Scientist: The target is region 4 of Sigma-70 from Branchiibius hedensis: MVAAVSTYTAMVTRDGSLWFVDIPEVGIATQVRTLRDVDAMTTEAIALTLDVPPDTVTVHVLIDPGDSVRRHLQAAEQSRKESAEANARAASEVRAAARELAASGATLRDIGRVLNVSHQRAQQLVKG

The starting binder is an antibody Fv, numbered sequentially along each chain: VH: QVQLVQSGSELKKPGASVKVSCKASGYNFTFSDMHWVRQAPGQGLEWMGWILVPFDKPTYADDFKGRFVFSLDTSVSTAYLQISSLKAEDTAVYYCARRGGHLSTLAYWGQGTLVTVSS VL: DIVMTQSPLSLPVTPGEPASISCKSSQSLYYSFLKKNSLAWYLQKPGQSPQLLIYWASNRASGVPDRFSGSGSGTDFTLKISRVEAEDVGVYYCKQNYGLPAFGQGTKLEIK

Here is the predicted structure of the unmutated complex.
């Protein structure tokens, strides 16, 4: 039978030149110099604190690199979202232009020239 | 600066429900936990349990398994305590509290919410 | 479950004199790996939320005056106030987080 395995959380934050590791389910904390050490150090700390075999411990590591870094990462994510929305709007307008030209009787070749796309792409925009 | 701002006092009849809110600011709410503490009139502090925010995972002290439910709305950085089938003995001040950043202790407290249950 | 027992439950003191509050746990609160005790002290002033005074049995929280000190290990812990001031009035709680968290009953400090 597989032994019972408990899953714990390591909430890791930057604390000066070290990484602070908070393990809320156990109510303990530790520190590491590099993130390379987090998994092993956290597993050892939990196993020793609870007096259980290390192979019964699973850890989910979450890293918050700090407010300033996180804000930069969040801003990048928001910018990517805005770019995707802008691209979707542009695609919608191009389809509308293609369909308006087609409704006025323009050929797919003429539509392709106006939109600077192939006639195959112009067909996709009109039909699709 | 960390702030925990709770909803206002409630006056309820036995059998009703109440939902106390705790709005957090000044930190990464989704990278945290929230504790709830009860204090009946003239009595000491009772730890009710906590919720681990990243996983929406509550843990209740034995005396609070049942009618007490912890929940979250992370879009507004808010934790909730819901108490159903209210009894007179549920009359108390309810505090939300957060562990101090890198510690296992409750360093930040809400102002408390008085829930009064009377016929 | 870990039971926390405080004494005294009521502590009248004269301003300027020392005060001492005991907290005993039914089990050791010592984490040998961390070399720390999972014991904190809180003060609840009249009409206010509790505030953290001491963590890991002996570390003062930020902004706490140095007249407050914590000591002890294992099952026996003490909070001392070297010179009581009027602003120290309130109820003092110990709390463990070794097992499922639990508070002591509280010690009401009053000025005589």
């Amino acid at each position: 039978m597989v032994a019972a395995v408990s899953t714990y959380t390591a909430m890791v934050t930057r604390d000066g030149s070290l990484w602070f590791v908070d393990i809320p389910e156990v109510g303990i904390a530790t520190q590491v110099r590099t993130l390379r050490d987090v998994d092993a150090m956290t597993t050892e700390a939990i196993a020793l604190t609870l007096d259980v075999p290390p192979d019964t411990v699973t850890v989910h590591v979450l890293i918050d690199p700090g407010d300033s870094v996180r804000r930069h990462l969040q801003a990048a994510e928001q910018s990517r979202k805005e770019s995707a929305e802008a691209n979707a709007r542009a695609a919608s307008e191009v389809r509308a232009a293609a369909r308006e030209l087609a409704a006025s009787g323009a050929t797919l070749r003429d539509i392709g020239r106006v939109l600077n796309v192939s006639h195959q792409r112009a067909q996709q925009l009109v039909k699709g | 600066q960390v702030q925990l701002v709770q909803s206002g006092s409630e006056l309820k009849k036995p059998g009703a429900s109440v939902k106390v809110s705790c709005k957090a600011s000044g930190y990464n709410f989704t990278f945290s936990d929230m504790h709830w503490v009860r204090q009946a009139p003239g009595q000491g502090l009772e730890w009710m349990g906590w919720i681990l925010v990243p996983f929406d995972k509550p843990t209740y002290a034995d005396d609070f398994k049942g009618r007490f439910v912890f929940s979250l709305d992370t879009s507004v950085s808010t934790a909730y305590l819901q108490i159903s089938s209210l009894k007179a003995e549920d009359t108390a001040v309810y505090y939300c509290a957060r562990r101090g950043g890198h510690l296992s202790t409750l360093a930040y407290w809400g102002q408390g919410t008085l829930v009064t249950v009377s016929s | 479950d870990i039971v926390m027992t405080q004494s005294p439950l009521s502590l009248p003191v004269t301003p300027g004199e020392p005060a001492s509050i005991s907290c005993k746990s039914s089990q050791s609160l010592y984490y040998s790996f961390l070399k720390k005790n999972s014991l904190a002290w809180y003060l609840q002033k009249p009409g206010q939320s509790p505030q953290l005074l001491i963590y890991w049995a002996s570390n003062r929280a930020s902004g706490v005056p140095d007249r407050f000190s914590g000591s002890g290990s294992g099952t026996d812990f003490t909070l001392k106030i070297s010179r009581v001031e009027a602003e120290d009035v309130g109820v003092y709680y110990c709390k463990q987080n070794y097992g499922l968290p639990a508070f002591g009953q509280g010690t009401k400090l009053e000025i005589k």

Where do they meet?

Colleague: VH covers target strands bearing Met11, Phe20, Asp22 and Leu62, plus the Pro24–Glu25 loop. VL meets target Ile28 and a helix bearing Ala45, Leu48 and Thr49. All structures and outcomes here are computed, and none is measured.

Scientist: VH Asn28 hydrogen-bonds to target Asp64 and touches Arg70, VH Phe55 rests on Thr9, His60 and Leu62, and VH Gly101 grazes Phe20. Would you expect VH p.Asn28Tyr + p.Phe55Ile + p.Gly101Pro to help engagement?

Colleague: Yes, it should help, and this becomes the running best. Tyr28 lies against Asp64 and Arg70, Ile55 only skims the target, and Pro101 makes no lasting contact. The broad tyrosine ring or a stiffer CDR-H3 may contribute, but the changes aren't separated.

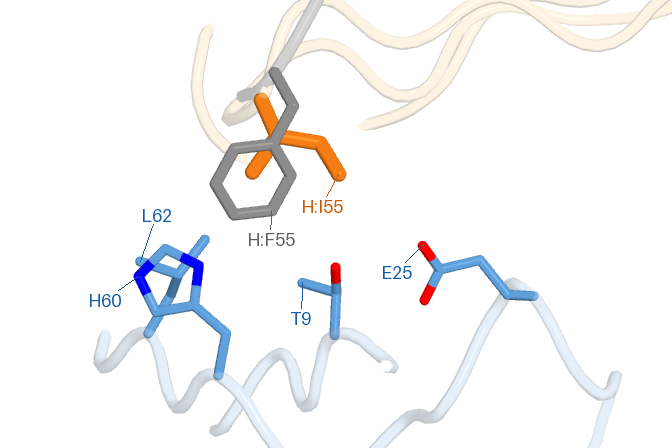
VH p.Phe55Ile is shown with the old side chain gray, the new one orange, and target Thr9, Glu25, His60 and Leu62 blue. Each close-up shows one of several predicted models, with close polar atoms joined by dashes; only those that persist from model to model count as bonds in the text.

Scientist: Neither VH Thr30 nor VL Trp56 steadily touches the target. True or false: VH p.Thr30Ala + VL p.Trp56Phe binds less tightly than the running best.

Colleague: False; it is predicted to bind more tightly, so both changes stay. The new residues make no steady contact either, leaving the gain unexplained.

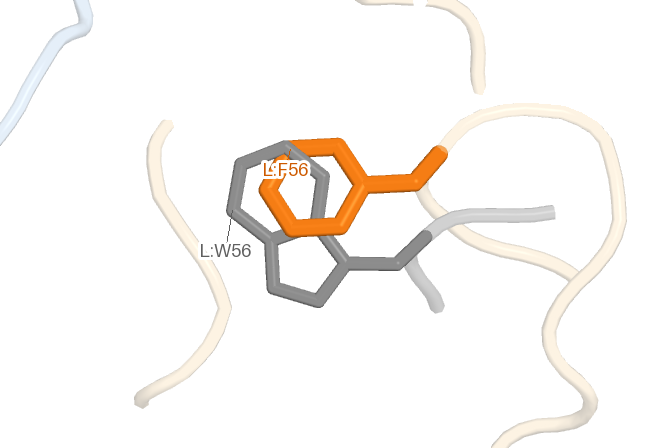
VL p.Trp56Phe is shown, with no target residue near enough to draw.

Scientist: VH Tyr28 touches target Asp64 and Arg70, VH Phe31 spans Met11 to Thr13 and Leu62 to Asp64, and VH Leu52 meets Thr9, Pro24 and Glu25. Does VH p.Tyr28Pro + p.Phe31Leu + p.Leu52Phe improve on the running best?

Colleague: No, predicted binding declines sharply, so we drop it. No reliable pose emerges. Leucine may cover the strands less well than a flat ring, though either other change could be responsible.

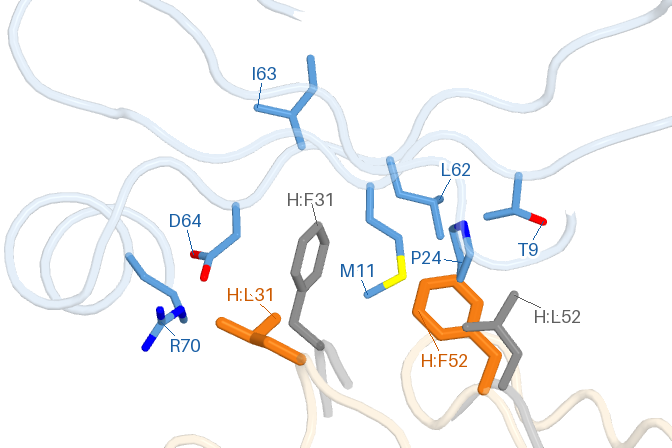
VH p.Phe31Leu + p.Leu52Phe is overlaid on the earlier pose near target Thr9, Met11, Pro24 and Leu62.

Scientist: VH His102 currently has no steady contact. VL Tyr31 hydrogen-bonds to the target's Val26 backbone and touches Ile28 and Thr49, while VL Leu34 rests on Ile28. Is binding better with VH p.His102Arg + VL p.Tyr31Leu + p.Leu34His?

Colleague: Yes, better in the model, and all three carry forward. Arg102 lies on Phe20 and forms a salt bridge with Asp15. His34 keeps Ile28 and hydrogen-bonds to the Ala29 backbone, while Leu31 just brushes Gly27 and Thr49. The new polar pairings plausibly outweigh the lost tyrosine contacts.

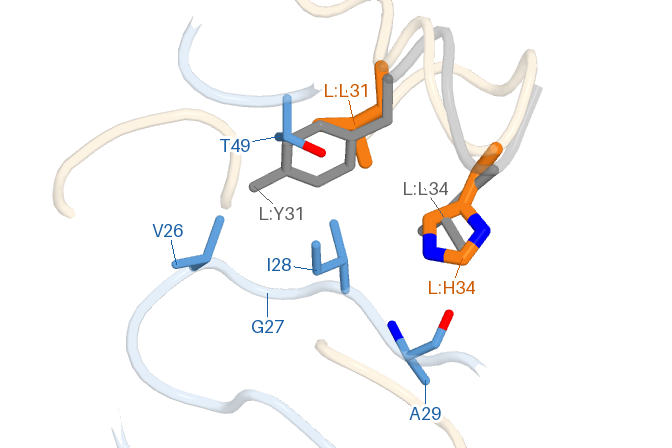
VL p.Tyr31Leu + p.Leu34His is shown beside target Val26 to Ala29 and Thr49.

Scientist: VH Phe31 covers its strand patch, VH Pro54 touches target Met11 and Leu62, and VL Leu100 has no steady partner. What would you anticipate from VH p.Phe31His + p.Pro54Ala + VL p.Leu100Arg?

Colleague: A large predicted decline, so the running best stands. The mutant finds no convincing pose. Disturbing both residues on Met11 and Leu62 could explain that, as could the added charge.

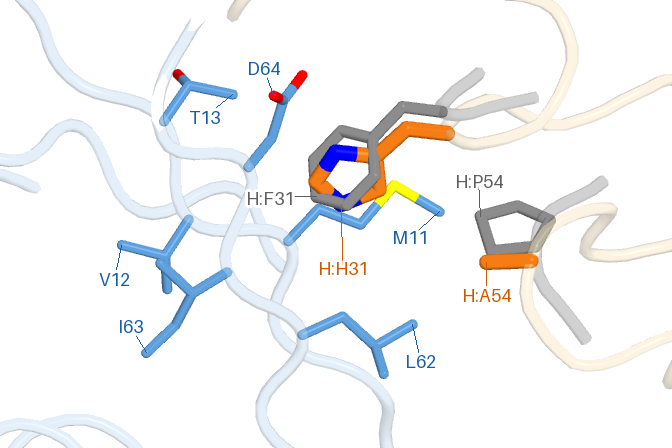
VH p.Phe31His + p.Pro54Ala is shown with target Met11 to Thr13 and Leu62 to Asp64.

Scientist: Would you expect VH p.Phe31His + p.Pro54Ala alone, at those same strand contacts, to help?

Colleague: No, it should greatly hinder engagement, and it is discarded. The binder docks differently, with His31 on target Ile28 and Thr49, and Ala54 on Glu44 and Ala45. So the pair does harm without the arginine, perhaps because polar histidine and small alanine cover the hydrophobic patch poorly.

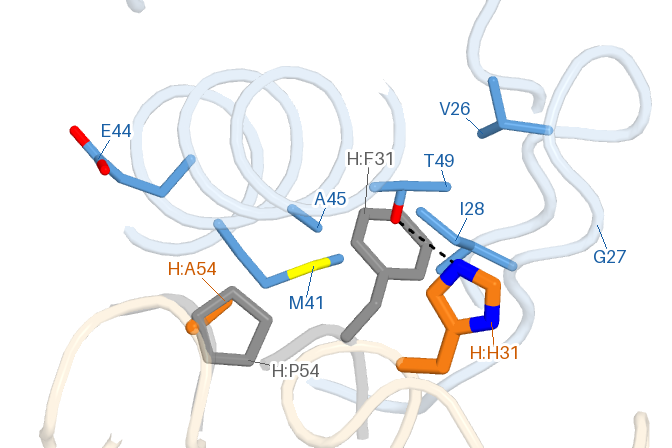
VH p.Phe31His + p.Pro54Ala is shown near target Ile28, Glu44, Ala45 and Thr49, with the old binder overlaid on the new pose.

Scientist: VH Arg99 pairs with target Asp22 and touches Pro24, while VH Arg102 pairs with Asp15 and touches Phe20. True or false: VH p.Arg99His + p.Arg102Tyr binds less tightly than the running best.

Colleague: True, far less tightly by prediction, so both arginines stay. There is no dependable pose. Neither replacement offers arginine's reach and steady positive charge, which these aspartates probably favor.

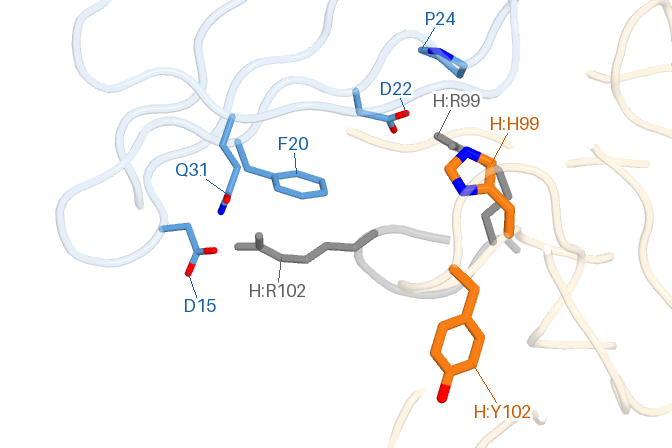
VH p.Arg99His + p.Arg102Tyr is shown with target Asp15, Phe20, Asp22 and Pro24.

Scientist: VH Ser104 grazes target Gly27, and VL Phe33 sits on Thr30 and Ala45. Does VH p.Ser104Thr + VL p.Phe33Trp improve on the running best?

Colleague: Yes, modelled binding improves, and this mutant takes over. Trp33 touches Ile28, Thr30, Met41, Glu44, Ala45 and Leu48, and hydrogen-bonds to the Ala29 backbone. Thr104 has no steady contact, but VH Leu103 gains Ile28. The larger ring, with its NH donor, seems suited to bridging strand and helix, although it isn't tried alone.

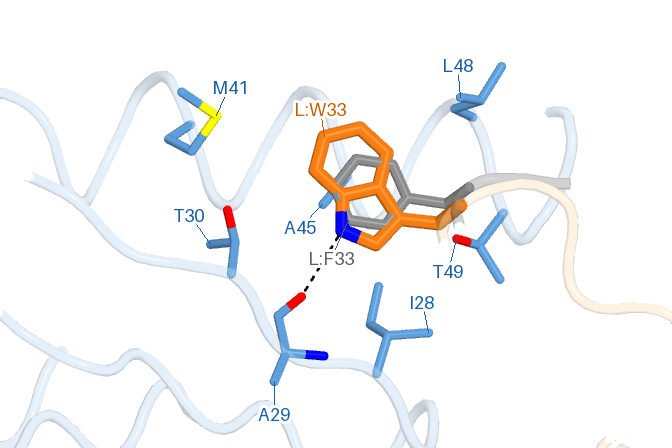
VL p.Phe33Trp is shown among target Ile28 to Thr30, Met41, Ala45 and Leu48.

Scientist: VH Leu52 meets target Thr9, Pro24 and Glu25, and VL Trp33 makes that bridge. Is binding better with VH p.Leu52Tyr + VL p.Trp33Val?

Colleague: No, much worse in the prediction, so neither is kept. The pose shifts, Tyr52 lies on Met11 and Pro24, and Val33 merely brushes Leu48. VH Phe31 loses Val12, and VH Leu103 loses Ile28. Valine is probably too short to fill in for tryptophan, and tyrosine may crowd its spot.

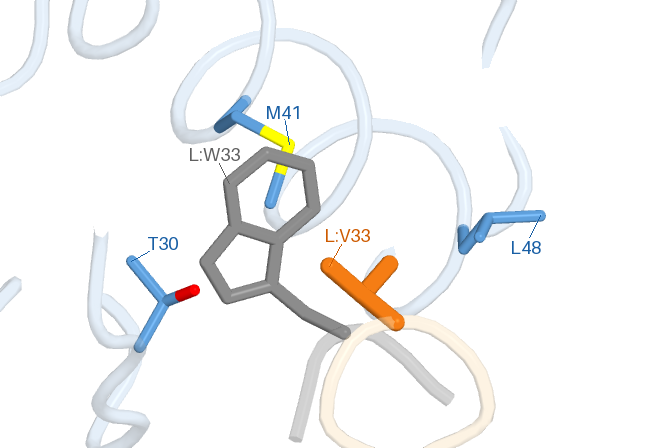
VL p.Trp33Val is shown near target Thr30, Met41 and Leu48, with the old binder overlaid on the new pose.

Scientist: VH Tyr28 lies against target Asp64 and Arg70, and VH Leu103 against Ile28 and Ala29. What would you anticipate from VH p.Tyr28Glu + p.Leu103Val?

Colleague: A predicted decline, leaving the running best unchanged. Glu28 forms a salt bridge with Arg70 but sits near the similarly charged Asp67, and the shorter Val103 loses steady contact. Repulsion and lost packing may outweigh the new pairing.

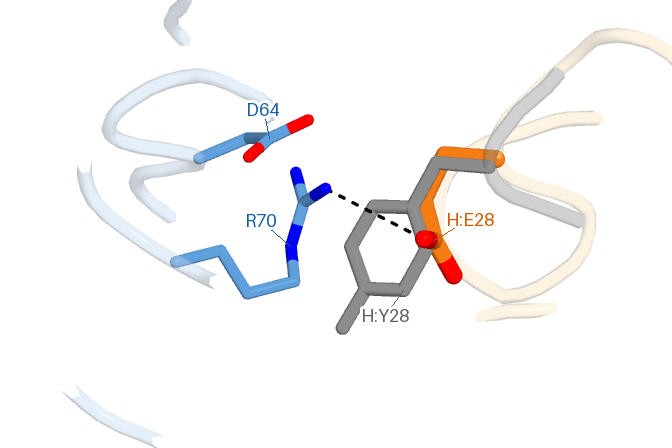
VH p.Tyr28Glu is shown beside target Asp64 and Arg70.

Scientist: Now three light contacts: VH Ile55 skims target Thr9, Glu25, His60 and Leu62, VL Leu31 skims Gly27, Ile28 and Thr49, and VL Ser32 skims Leu48. Would you expect VH p.Ile55Asn + VL p.Leu31Tyr + p.Ser32Leu to help?

Colleague: No, it should hinder engagement badly, so it is set aside. Asn55 hydrogen-bonds to Thr9, Tyr31 regains its bond to the Val26 backbone and touches Gly27 and Ile28, and Leu32 has no steady partner. These contacts don't explain the loss; added hydrogen bonds are no guarantee.

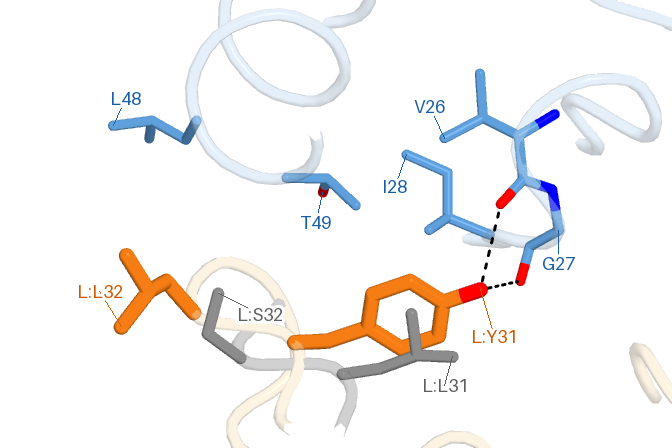
VL p.Leu31Tyr + p.Ser32Leu is shown with target Val26 to Ile28, Leu48 and Thr49.

Scientist: VH Phe31 covers the target's Met11–Leu62 patch, and VL Trp33 reaches from Ile28 to the helix. True or false: VH p.Phe31Val + VL p.Trp33Gln binds less tightly than the running best.

Colleague: True, it is predicted to bind much less tightly, and both rings stay. No trustworthy pose appears, plausibly because broad nonpolar contacts go from both chains at once.

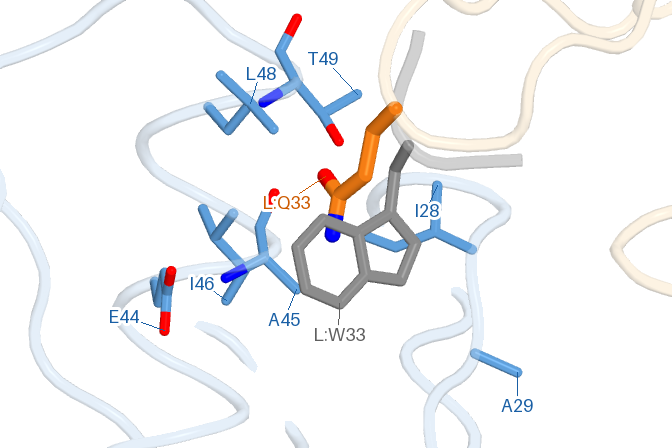
VL p.Trp33Gln is overlaid on the earlier pose near target Ile28, Ala29, Ala45 and Leu48.

Scientist: VH Ile55 lightly touches the target around Thr9 and Leu62, as VL Leu31 does around Gly27 and Thr49. Does VH p.Ile55Phe + VL p.Leu31Gly improve on the running best?

Colleague: No, computed binding declines steeply, so it isn't adopted. Phe55 recovers Thr9, His60 and Leu62, but Gly31 has no steady contact. VH Leu52 loses Pro24 and Glu25, and VH Leu103 loses Ile28. The bulkier ring or a looser CDR-L1 may unsettle other contacts.

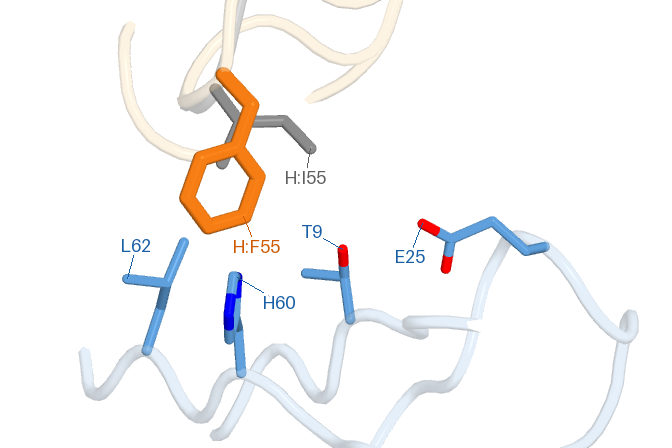
VH p.Ile55Phe is shown with target Thr9, Glu25, His60 and Leu62.

Scientist: VH Tyr28 touches target Asp64 and Arg70, VH Phe31 the strand patch, and VH Leu103 Ile28 and Ala29. Is binding better with VH p.Tyr28His + p.Phe31Pro + p.Leu103Tyr?

Colleague: No, it is predicted to be far worse and is dropped. The binder sits differently: His28 has no steady contact, Pro31 lands on Ala45 and Leu48, and Tyr103 on Phe20. Every mutant replacing VH Phe31 loses the pose, suggesting an anchor, though it is never changed alone.

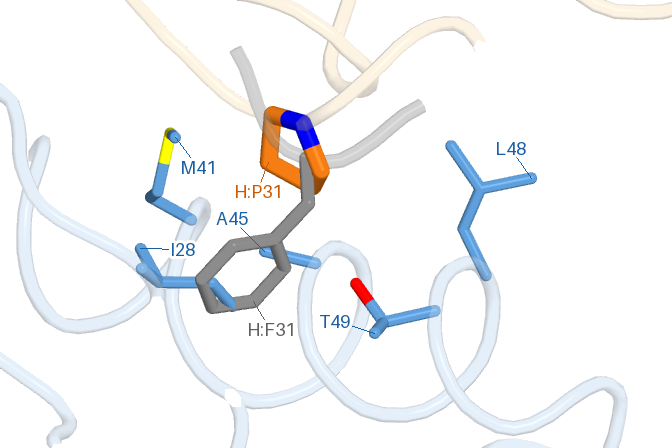
VH p.Phe31Pro is shown near target Ile28, Met41, Ala45 and Leu48, with the old binder overlaid on the new pose.

Scientist: Which design is best overall?

Colleague: The running best reached with VH p.Ser104Thr + VL p.Phe33Trp. It has a confidently modelled interface and far better predicted binding than the start: VH: QVQLVQSGSELKKPGASVKVSCKASGYYFAFSDMHWVRQAPGQGLEWMGWILVPIDKPTYADDFKGRFVFSLDTSVSTAYLQISSLKAEDTAVYYCARRGPRLTTLAYWGQGTLVTVSS VL: DIVMTQSPLSLPVTPGEPASISCKSSQSLYLSWHKKNSLAWYLQKPGQSPQLLIYFASNRASGVPDRFSGSGSGTDFTLKISRVEAEDVGVYYCKQNYGLPAFGQGTKLEIK

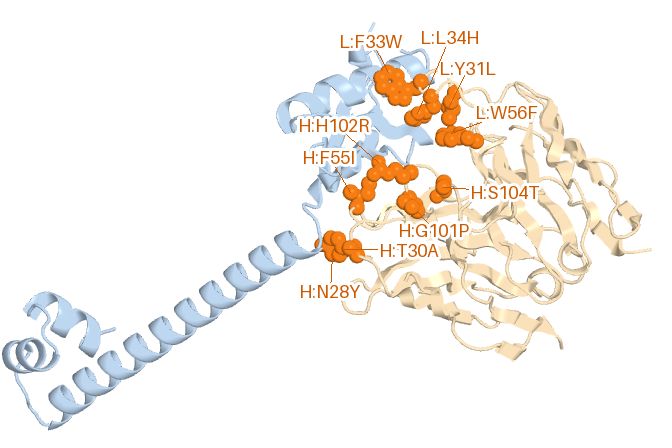
The final complex shows the target pale blue, the binder pale orange, and side chains differing from the start as orange spheres.

Scientist: What does this target want from a binder?

Colleague: The predictions favor an aromatic ring at each end of the site: VH Phe31, beside Pro54, on the target's Met11–Leu62 patch, and VL Trp33 between its Ile28 strand and Ala45 helix. They favor positive charges facing its acids, with VH Arg99 at Asp22, Arg102 at Asp15 and Lys57 at Glu25. VH Trp50 and Leu52 cover target Pro24, VH Leu103 and VL His34 meet Ile28 and Ala29, and VH Tyr28 lies on Asp64 and Arg70.

They argue against shrinking the two rings or making them polar, removing the arginines, enlarging VH Leu52, or placing an acid at VH 28. Even the lightly touching VH Ile55 and VL Leu31 look best retained. Since every mutant combines changes, each single-position preference remains an inference.